The target is a MerR family transcriptional regulator.

Target sequence: MEYSIGQAAEATGMTAPTLRYYENEGLLTARRHPSGRRYYSDDDLLWLQFIHHMRSTDMPVADLSRYVSLRRRGVEGAEGELLEIMRKHERHLTEKLAHYQTNLDLVRHKISMYEDQLKGRDADLFELYKECRCDDKAGVPGESPQCGSDSADVSSRDAQLLQTGESRGSSAL

Starting nanobody, numbered sequentially along the chain: QLQLVESGGGLVQAGGSMRLSCAASRNFGYGLVGWHRQAPGKQRELVAKILNELTVYADSVKGRFTISRDNTKNTVYLQMNSLKVEDTAVYYCAAAGIGEEQIYWGQGTQVTVSS

Folding the sequences together gives this model.
Amino acid sequence: MEYSIGQAAEATGMTAPTLRYYENEGLLTARRHPSGRRYYSDDDLLWLQFIHHMRSTDMPVADLSRYVSLRRRGVEGAEGELLEIMRKHERHLTEKLAHYQTNLDLVRHKISMYEDQLKGRDADLFELYKECRCDDKAGVPGESPQCGSDSADVSSRDAQLLQTGESRGSSAL
Amino acid sequence: QLQLVESGGGLVQAGGSMRLSCAASRNFGYGLVGWHRQAPGKQRELVAKILNELTVYADSVKGRFTISRDNTKNTVYLQMNSLKVEDTAVYYCAAAGIGEEQIYWGQGTQVTVSS
């Protein structure tokens, strides 16, 4: 089965310029008709999909080029180097996933805080009012969760969250 | 090991419709999935294949058959409309993973179109 560069782009989700770039970088050697037109096999498309997935997760071109070169020469004798290239990328992906998970958790925390503020704004003020009327309580270890943290921490946290959210949107990162 | 299980075959009248399913035993990141068929006394031939958004059909089934994919179920479908007696065959699902050289085959499902 022979595919045009347009069909290869459709099969891989890449643009034709990106396919040409990968060919120029040595990641794939496109086959050519005597006319000079490129054509691709099923195996070529599977390899292009693989290359695209690795590149989309920031695998360095040099590492990927080495991997493809070793696979083309045959796996026998190169298994250790092929494995180490993939383990390097596994470590990289694991680090990126942890970073994204941390940021997702931060965003979820802000969402939860804003949801609570919208639902319980009057309730929070009412509870702060009750705690202020109870005064600062004669500090006993069991008093820490209610008066010490709720009256001060809630107000301070709300101000910090609103400021940091707005500042981050205008600052830079 | 990837296992492919075809289903949905059986007996249907000419002009009728039938839907084949190919379920994979695990998420393997299917790069290329296709349907092949083998009629009695004939060689196995490609019917349809799908790779991402690219679909390819045999000329004999174009406009009548539609291949589709449900990634949430690890399943590929072949919708067969306007069936003809010459569509009678054992239909096989085949898959090759992204960056893999091995092709995995299902056991086949019989489709019989009666006049």
């Amino acid at each position: 089965m022979e595919y045009s560069i347009g069909q290869a782009a459709e099969a891989t989700g890449m643009t034709a310029p990106t396919l040409r770039y990968y060919e120029n970088e040595g990641l794939l050697t496109a086959r050519r008709h005597p006319s000079g037109r490129r054509y691709y096999s099923d195996d070529d498309l599977l390899w292009l999909q693989f290359i695209h997935h690795m590149r989309s997760t920031d695998m360095p071109v040099a590492d990927l080029s080495r991997y493809v070169s070793l696979r083309r020469r045959g796996v026998e004798g190169a298994e250790g180097e092929l494995l180490e290239i993939m383990r390097k990328h596994e470590r990289h992906l694991t680090e990126k996933l942890a970073h994204y998970q941390t940021n997702l958790d931060l965003v979820r925390h802000k969402i939860s805080m804003y949801e609570d503020q919208l639902k319980g704004r009057d309730a929070d003020l009412f509870e702060l009012y009750k705690e202020c009327r109870c005064d600062d309580k004669a500090g006993v270890p069991g008093e820490s969760p209610q008066c010490g943290s709720d009256s001060a921490d809630v107000s301070s946290r709300d101000a910090q969250l609103l400021q940091t959210g707005e500042s981050r949107g205008s600052s830079a990162l | 090991q990837l296992q492919l299980v075809e289903s949905g075959g059986g007996l249907v009248q000419a002009g009728g419709s039938m839907r084949l399913s190919c379920a994979a035993s695990r998420n393997f990141g299917y790069g290329l999935v296709g349907w092949h068929r083998q009629a009695p006394g004939k060689q196995r031939e490609l019917v349809a294949k799908i790779l991402n958004e690219l679909t390819v059909y045999a000329d004999s089934v174009k406009g009548r058959f539609t291949i589709s994919r449900d990634n949430t179920k690890n399943t590929v479908y072949l919708q067969m409309n306007s069936l003809k007696v010459e569509d009678t065959a054992v239909y096989y699902c085949a898959a090759a993973g992204i960056g893999e050289e091995q092709i995995y085959w299902g056991q086949g499902t019989q489709v019989t179109v009666s006049s």

All structures and outcomes here are computed predictions, and none is a laboratory measurement.

Round 1 applies E53Q+G99A to the starting design, and the pair is predicted to be harmless but no better. In the binder's CDR2, Gln53 rests against target Glu10, which Glu53 only grazed. In CDR3, Ala99 keeps the backbone hydrogen bond to target Arg71 and adds packing against Trp47 and Phe50. Binder Ile98, however, loses target His53, which may offset these gains. The starting design remains the running best.

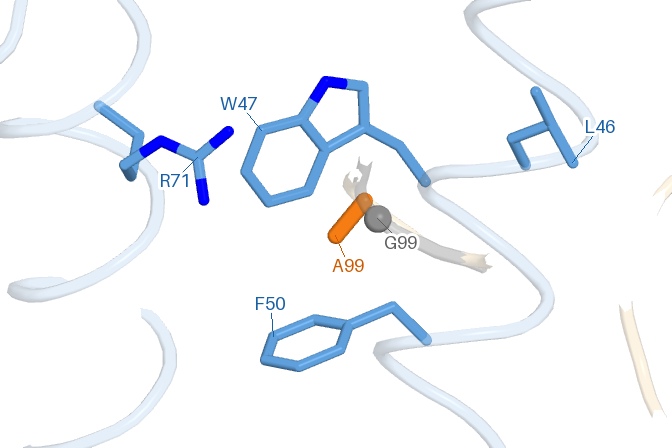
G99A beside target Leu46, Trp47, Phe50 and Arg71, with the old side chain in gray, the new one in orange and target residues in blue. These views use one predicted model apiece and draw its polar contacts as dashes; the text goes by what most predictions agree on, which may be fewer bonds.

Round 2 tests A96K+I98E in CDR3, and the modelled interface improves. Binder Ala96 scarcely reached target Leu46, whereas Lys96 lies against it and forms a salt bridge with Asp43. Binder Ile98 contacted target Gln49, Phe50 and His53; Glu98 meets Leu46, Trp47 and Phe50 and engages Arg71 through a salt bridge and a backbone hydrogen bond. Complementary charges plausibly outweigh some contacts lost in CDR2, though neither change can be credited alone. Both are carried forward.

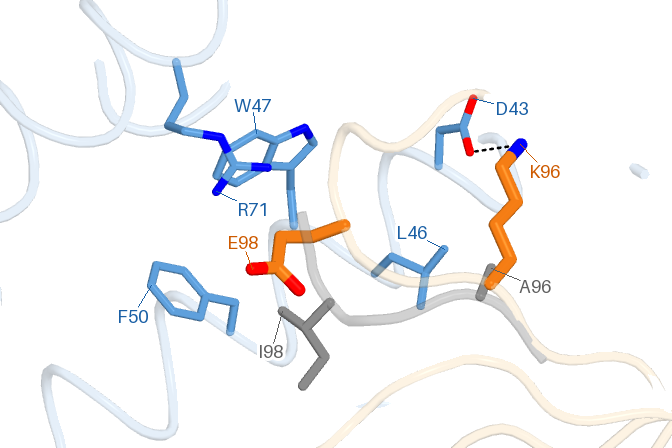
A96K+I98E with target Asp43, Leu46, Trp47, Phe50 and Arg71, the old binder overlaid on the new pose.

In round 3, the CDR2 change L54T is predicted to impair binding. Binder Leu54 spans target Tyr3 and Ala11, but Thr54 reaches only Ala11, and binder Val56 also loses target Met1. The shorter, more polar threonine probably covers this hydrophobic patch less well, and Leu54 stays.

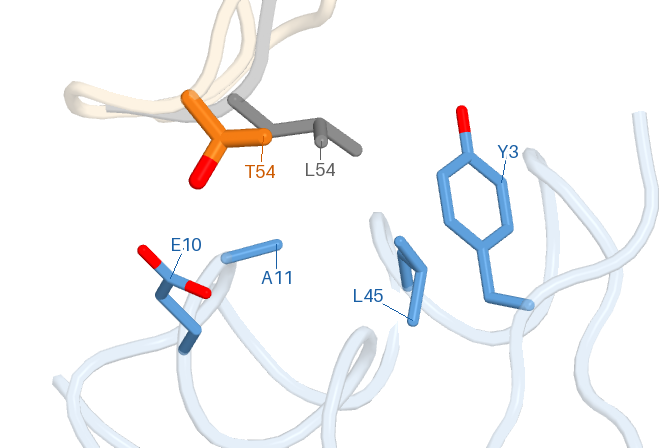
L54T with target Tyr3, Glu10, Ala11 and Leu45.

Round 4 introduces N52I, also in CDR2, and the variant is far inferior by the score. In the running best, binder Asn52 hydrogen-bonds to the backbone of target Ala11 and leans on Gln49. Isoleucine is branched and has no side-chain hydrogen-bond donor, so it may suit this spot poorly, but the variant cannot be placed reliably enough to tell. It is set aside.

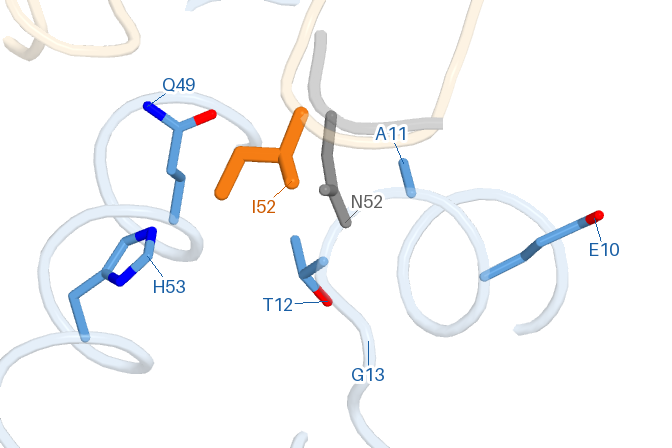
N52I near target Glu10, Ala11, Thr12, Gly13, Gln49 and His53.

With Y30N+L32W in round 5, the modelled interaction gets weaker. In the binder's CDR1, Tyr30 lay against target Gln49 and His53 and hydrogen-bonded to the latter, while Asn30 finds no lasting partner. Binder Leu32 touched target Asp42 and Leu46; Trp32 retains Asp42 and hydrogen-bonds to it but gives up Leu46. The nanobody shifts and its CDR2 contacts rearrange, perhaps to make room for the indole ring. Neither change is kept.

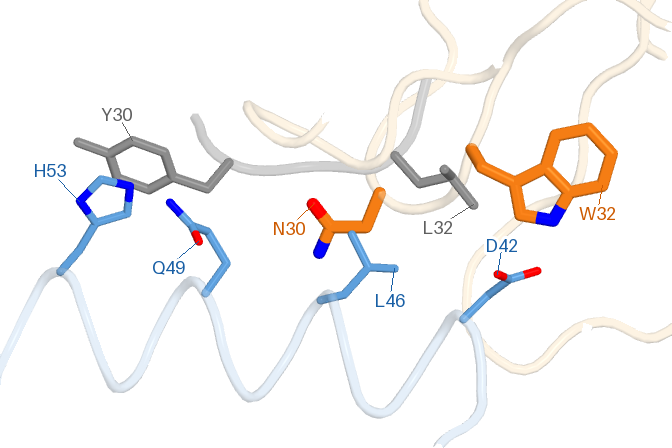
Y30N+L32W with target Asp42, Leu46, Gln49 and His53.

Round 6 makes the single change Y30I, which is predicted to be helpful. Binder Ile30 gives up the tyrosine's contacts with target Gln49 and His53 and forms no consistent ones of its own, while binder Asn52 gains packing against target Ala11. The contacts do not readily explain the gain. Tyr30 appears dispensable, which casts suspicion on Trp32 in round 5 without clearing Asn30. Ile30 joins the running best.

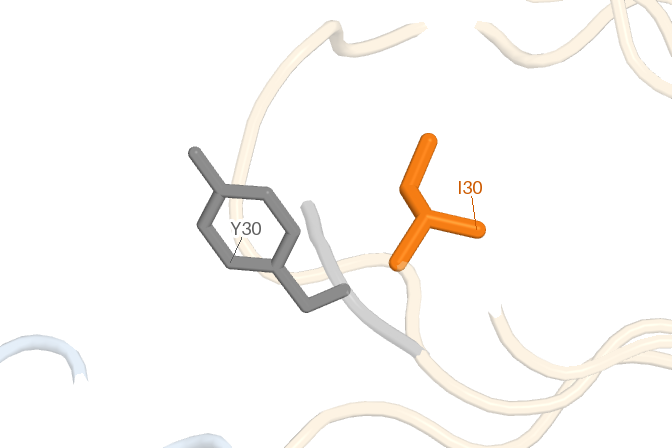
Y30I, with the old binder overlaid on the new pose and no target residue near enough to draw.

Round 7 combines K49M+V56F in CDR2, and the modelled interface deteriorates sharply. Binder Lys49 had formed a salt bridge with target Asp42, and binder Val56 had rested on target Met1; the variant has no dependable binding arrangement. Methionine removes the charge and phenylalanine adds bulk, and either could be responsible. The pair is dropped.

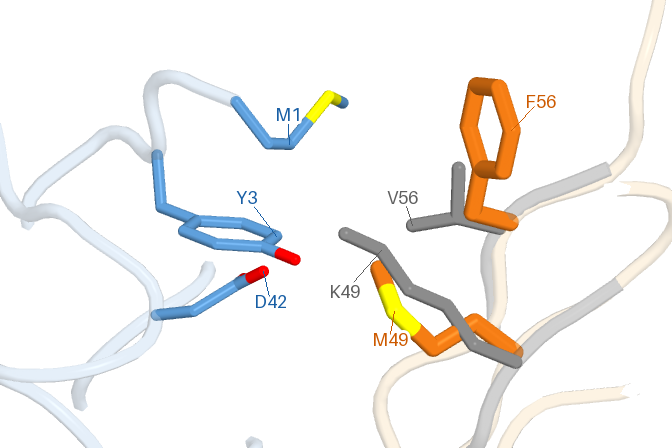
K49M+V56F overlaid on the earlier design's pose, with target Met1, Tyr3 and Asp42.

In round 8, L32G+L51M is predicted to be very harmful. Glycine removes the side chain with which binder Leu32 met target Asp42 and Leu46. In CDR2, binder Leu51 had touched target Ala11, Leu45 and Gln49, whereas Met51 lies on Asp42, Leu45 and Leu46, as if moving into the vacated space. The nanobody repositions, separating its Asn52 from target Ala11 and its Leu54 from target Tyr3, and new contacts elsewhere apparently fail to compensate. Both leucines are retained.

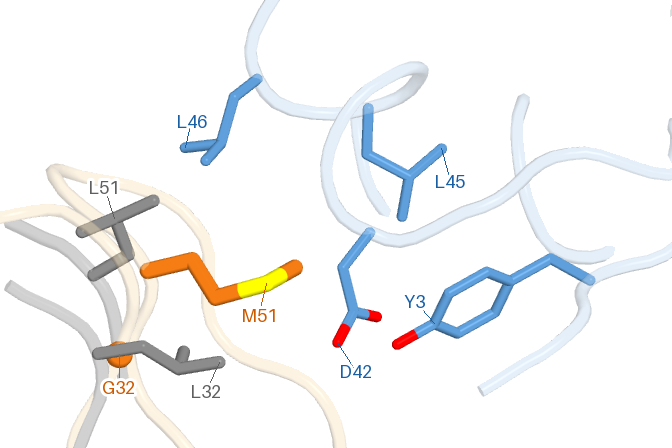
L32G+L51M with target Tyr3, Asp42, Leu45 and Leu46, the old binder overlaid on the new pose.

Round 9 tries N52D, and the modelled interaction becomes much weaker. Binder Asn52 sits against target Ala11 and hydrogen-bonds to its backbone, while the aspartate variant yields no trustworthy placement. Aspartate has nearly the same shape but carries a negative charge and lacks the amide donor. Together with N52I, this suggests that the site prefers a neutral polar amide. Asn52 stays.

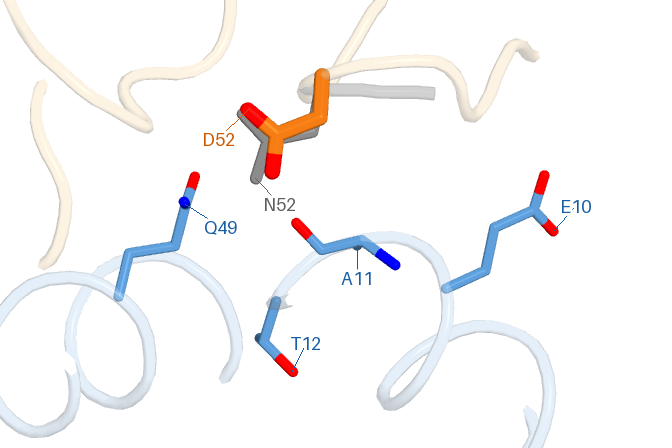
N52D overlaid on the earlier design's pose, with target Glu10, Ala11, Thr12 and Gln49.

Round 10 brings L54V+E100W, which is predicted to impair binding greatly. Binder Val54 keeps target Ala11 but loses Tyr3, as threonine did. In CDR3, Trp100 only brushes target Arg71, like Glu100 before it. Contacts present in the running best also disappear between binder Glu98 and target Gln49 and His53, and between the backbones of binder Gly99 and target Leu46, although binder Ile30 and Asn52 gain some. Either loop could account for the decline, and neither change is kept.

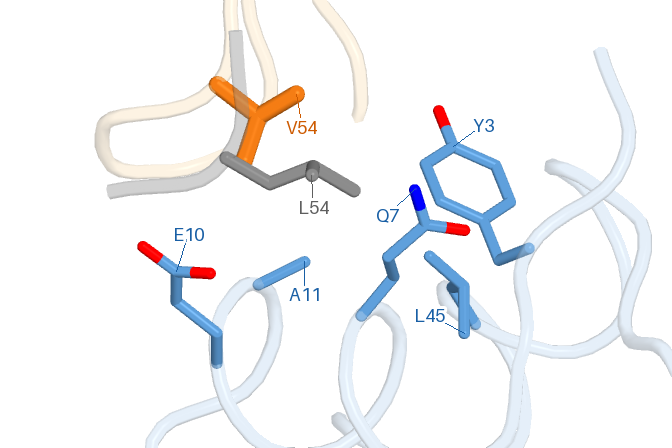
L54V with target Tyr3, Gln7, Glu10, Ala11 and Leu45.

The round 11 variant, V56I+G99F, is inferior by the score. Binder Ile56 keeps the valine's contact with target Met1 and extends to Tyr3. Binder Gly99 had made backbone hydrogen bonds to target Leu46 and Arg71, whereas Phe99 has no persistent contact. Since alanine was tolerated here in round 1, a large ring may be what keeps the loop from lying close, though its effect is not isolated. The running best is unchanged.

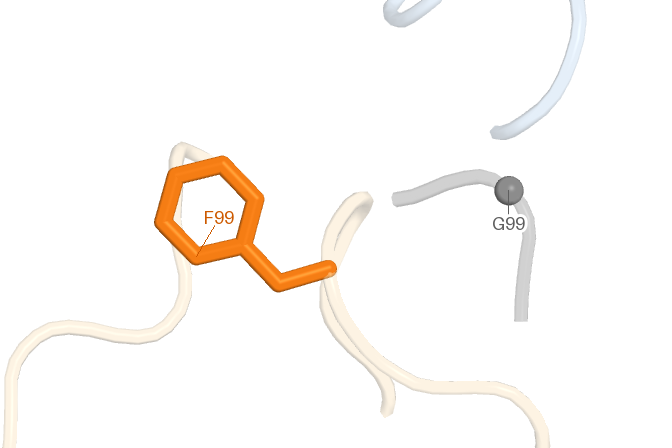
G99F, with the old binder overlaid on the new pose and no target residue within drawing range.

Round 12 tests L32G alone, and the modelled interface deteriorates severely. Without binder Leu32 against target Asp42 and Leu46, the nanobody has no well-defined position on the target. This change therefore suffices for a loss like that of round 8, probably through missing packing or a more flexible CDR1. Leu32 stays.

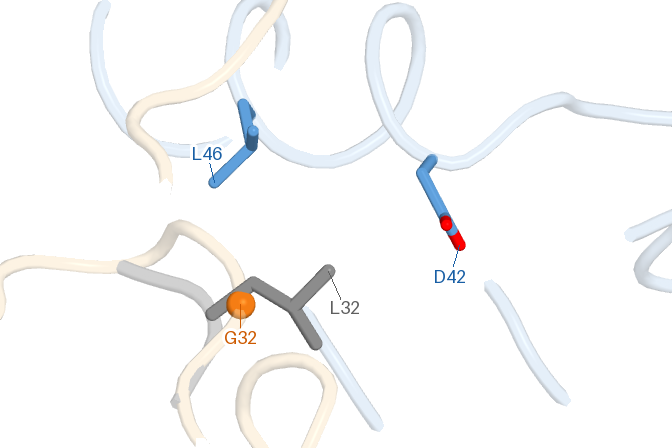
L32G overlaid on the earlier design's pose, with target Asp42 and Leu46.

In round 13, L51W+N52P is predicted to be strongly harmful. Binder Leu51 fits among target Ala11, Leu45 and Gln49, next to the hydrogen bond from binder Asn52 to the target's Ala11 backbone. The variant's placement is too uncertain to assign contacts. Tryptophan may be too large for the site, while proline removes the amide and constrains the loop. Both are discarded.

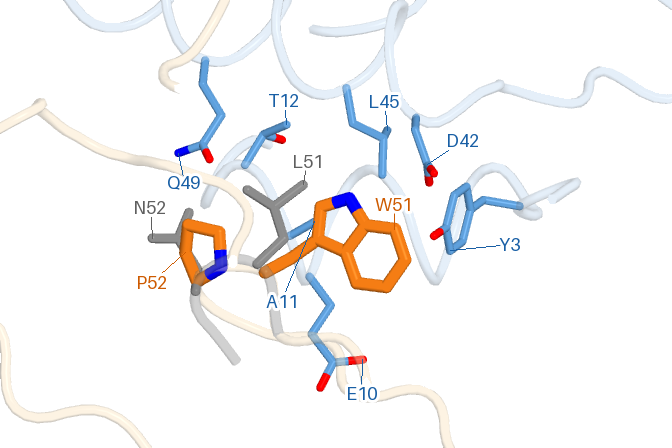
L51W+N52P overlaid on the earlier design's pose, with target residues including Ala11, Asp42, Leu45 and Gln49.

Round 14 applies G31F+E53S, and the variant is superior by the score. Binder Glu53 hardly met target Glu10, whereas Ser53 forms a backbone-to-backbone hydrogen bond with it. Removing a negative charge may let CDR2 approach this acidic residue, which binder Leu54 now also touches. In CDR1, Phe31 stays as marginal as Gly31, only skimming target Leu46, but binder Ile30 gains a backbone hydrogen bond to target Gln49. Binder Asn52 loses its hydrogen bond, and binder Glu98 trades target Gln49 and His53 for Leu46. Both changes enter the running best, with their separate shares unresolved.

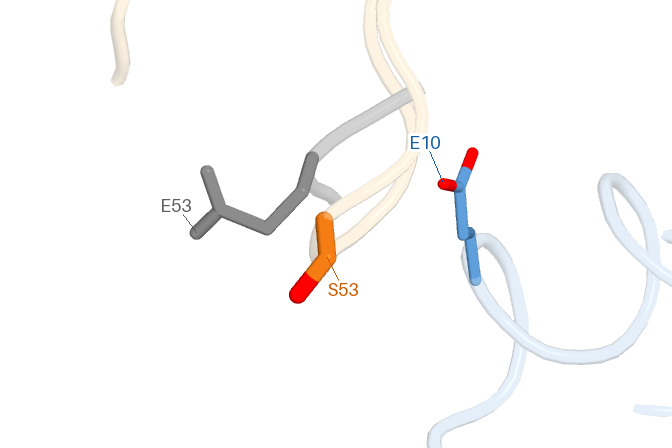
E53S with target Glu10.

With L51I+N52D in round 15, the modelled interaction gets far weaker. Binder Leu51 and Asn52 both rested on target Ala11, and neither replacement does: Ile51 meets target Leu45 and Gln49, and Asp52 meets Gln49. Binder Leu54 also parts from target Gln7 and Glu10, suggesting that CDR2 draws away from this helix. N52D was already damaging alone, so the role of Ile51 is unclear. The pair is not kept.

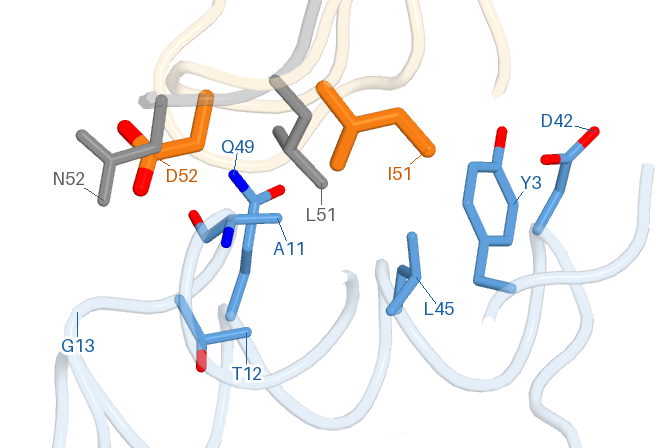
L51I+N52D with target residues including Ala11, Thr12, Leu45 and Gln49.

Round 16 introduces K49T+E98I, which is predicted to impair binding severely. Binder Lys49 had a hydrogen bond to target Tyr3 and a salt bridge with Asp42, while the short Thr49 only grazes Met1 and Tyr3. Binder Ile98 preserves packing against target Leu46 and Trp47 and adds Phe50, but cannot replace the glutamate's salt bridge with Arg71. Extra hydrophobic contact apparently does not make up for the lost charge pairs. Lys49 and Glu98 stay.

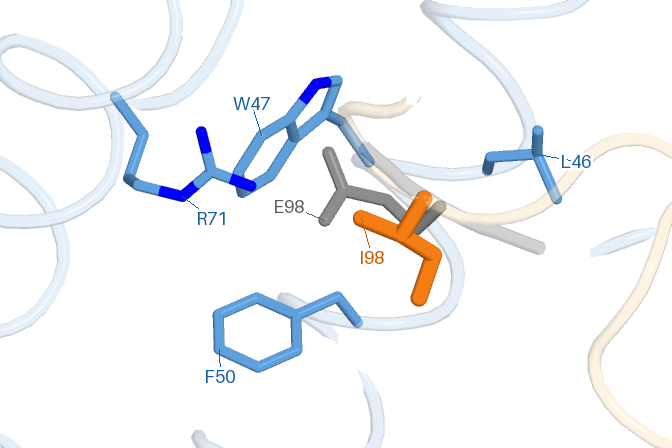
E98I with target Leu46, Trp47, Phe50 and Arg71.

In round 17, F31Y leaves the modelled interface about as good as before. Binder Phe31 lightly touches target Leu46, and Tyr31 has no stable contact. The added hydroxyl seems to matter little at this peripheral position, and the running best keeps Phe31.

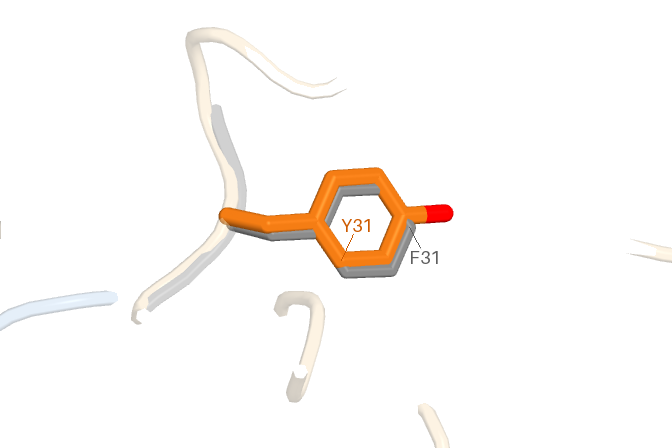
F31Y, with no target residue close enough to show.

In round 18, F31L is predicted to be harmful. Binder Leu31 touches target Leu46 as lightly as Phe31 does, so direct contact does not explain the loss. Binder Ile30 loses its hydrogen bond to target Gln49 and binder Leu54 loses target Gln7 and Glu10, although binder Ile30 and Asn52 gain other contacts. An aromatic ring at position 31 may help to position the loops. Phe31 is retained.

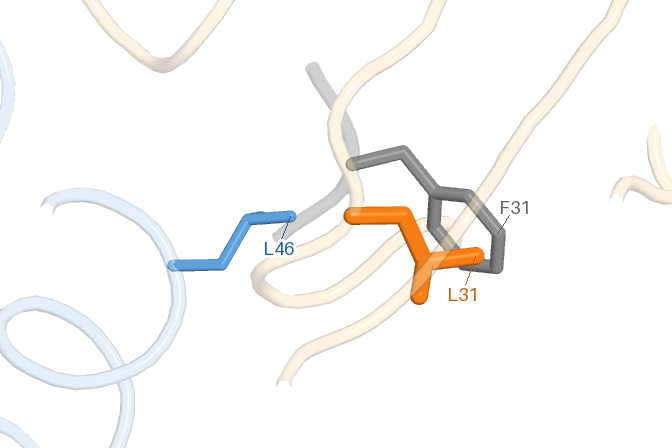
F31L with target Leu46.

The best design overall is that of round 14, which carries Y30I+G31F+E53S+A96K+I98E. It is far superior to the starting design by the score, and its interface is predicted with moderate confidence.

Final sequence: QLQLVESGGGLVQAGGSMRLSCAASRNFGIFLVGWHRQAPGKQRELVAKILNSLTVYADSVKGRFTISRDNTKNTVYLQMNSLKVEDTAVYYCAAKGEGEEQIYWGQGTQVTVSS

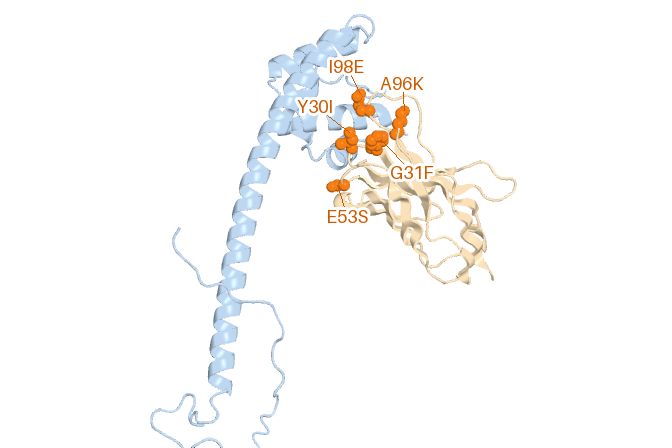
The whole final complex, with the target in pale blue, the binder in pale orange and side chains that differ from the start as orange spheres.

The predictions favor a binder that combines medium-sized hydrophobic side chains with complementary charges. Binder Leu32 covers target Asp42 and Leu46, binder Leu51 bridges target Ala11 and Leu45, and binder Leu54 spans target Tyr3, Gln7, Glu10 and Ala11, with binder Val56 on target Met1. Around them, binder Lys49, Lys96 and Glu98 pair with target Asp42, Asp43 and Arg71, respectively, although each was varied only alongside another change.

Elsewhere on the binder, the predictions favor a neutral amide at 52 and isoleucine over tyrosine at 30. At 31 they prefer an aromatic ring to leucine, despite little direct contact. Paired changes also point to small residues at 53 and 99, where the backbone makes the hydrogen bonds. They argue against stripping the side chain from 32, shortening 54, or placing isoleucine or aspartate at 52. With less certainty about the individual causes, they also disfavor removing the salt bridges or adding large aromatic rings at 32, 51, 56 or 99.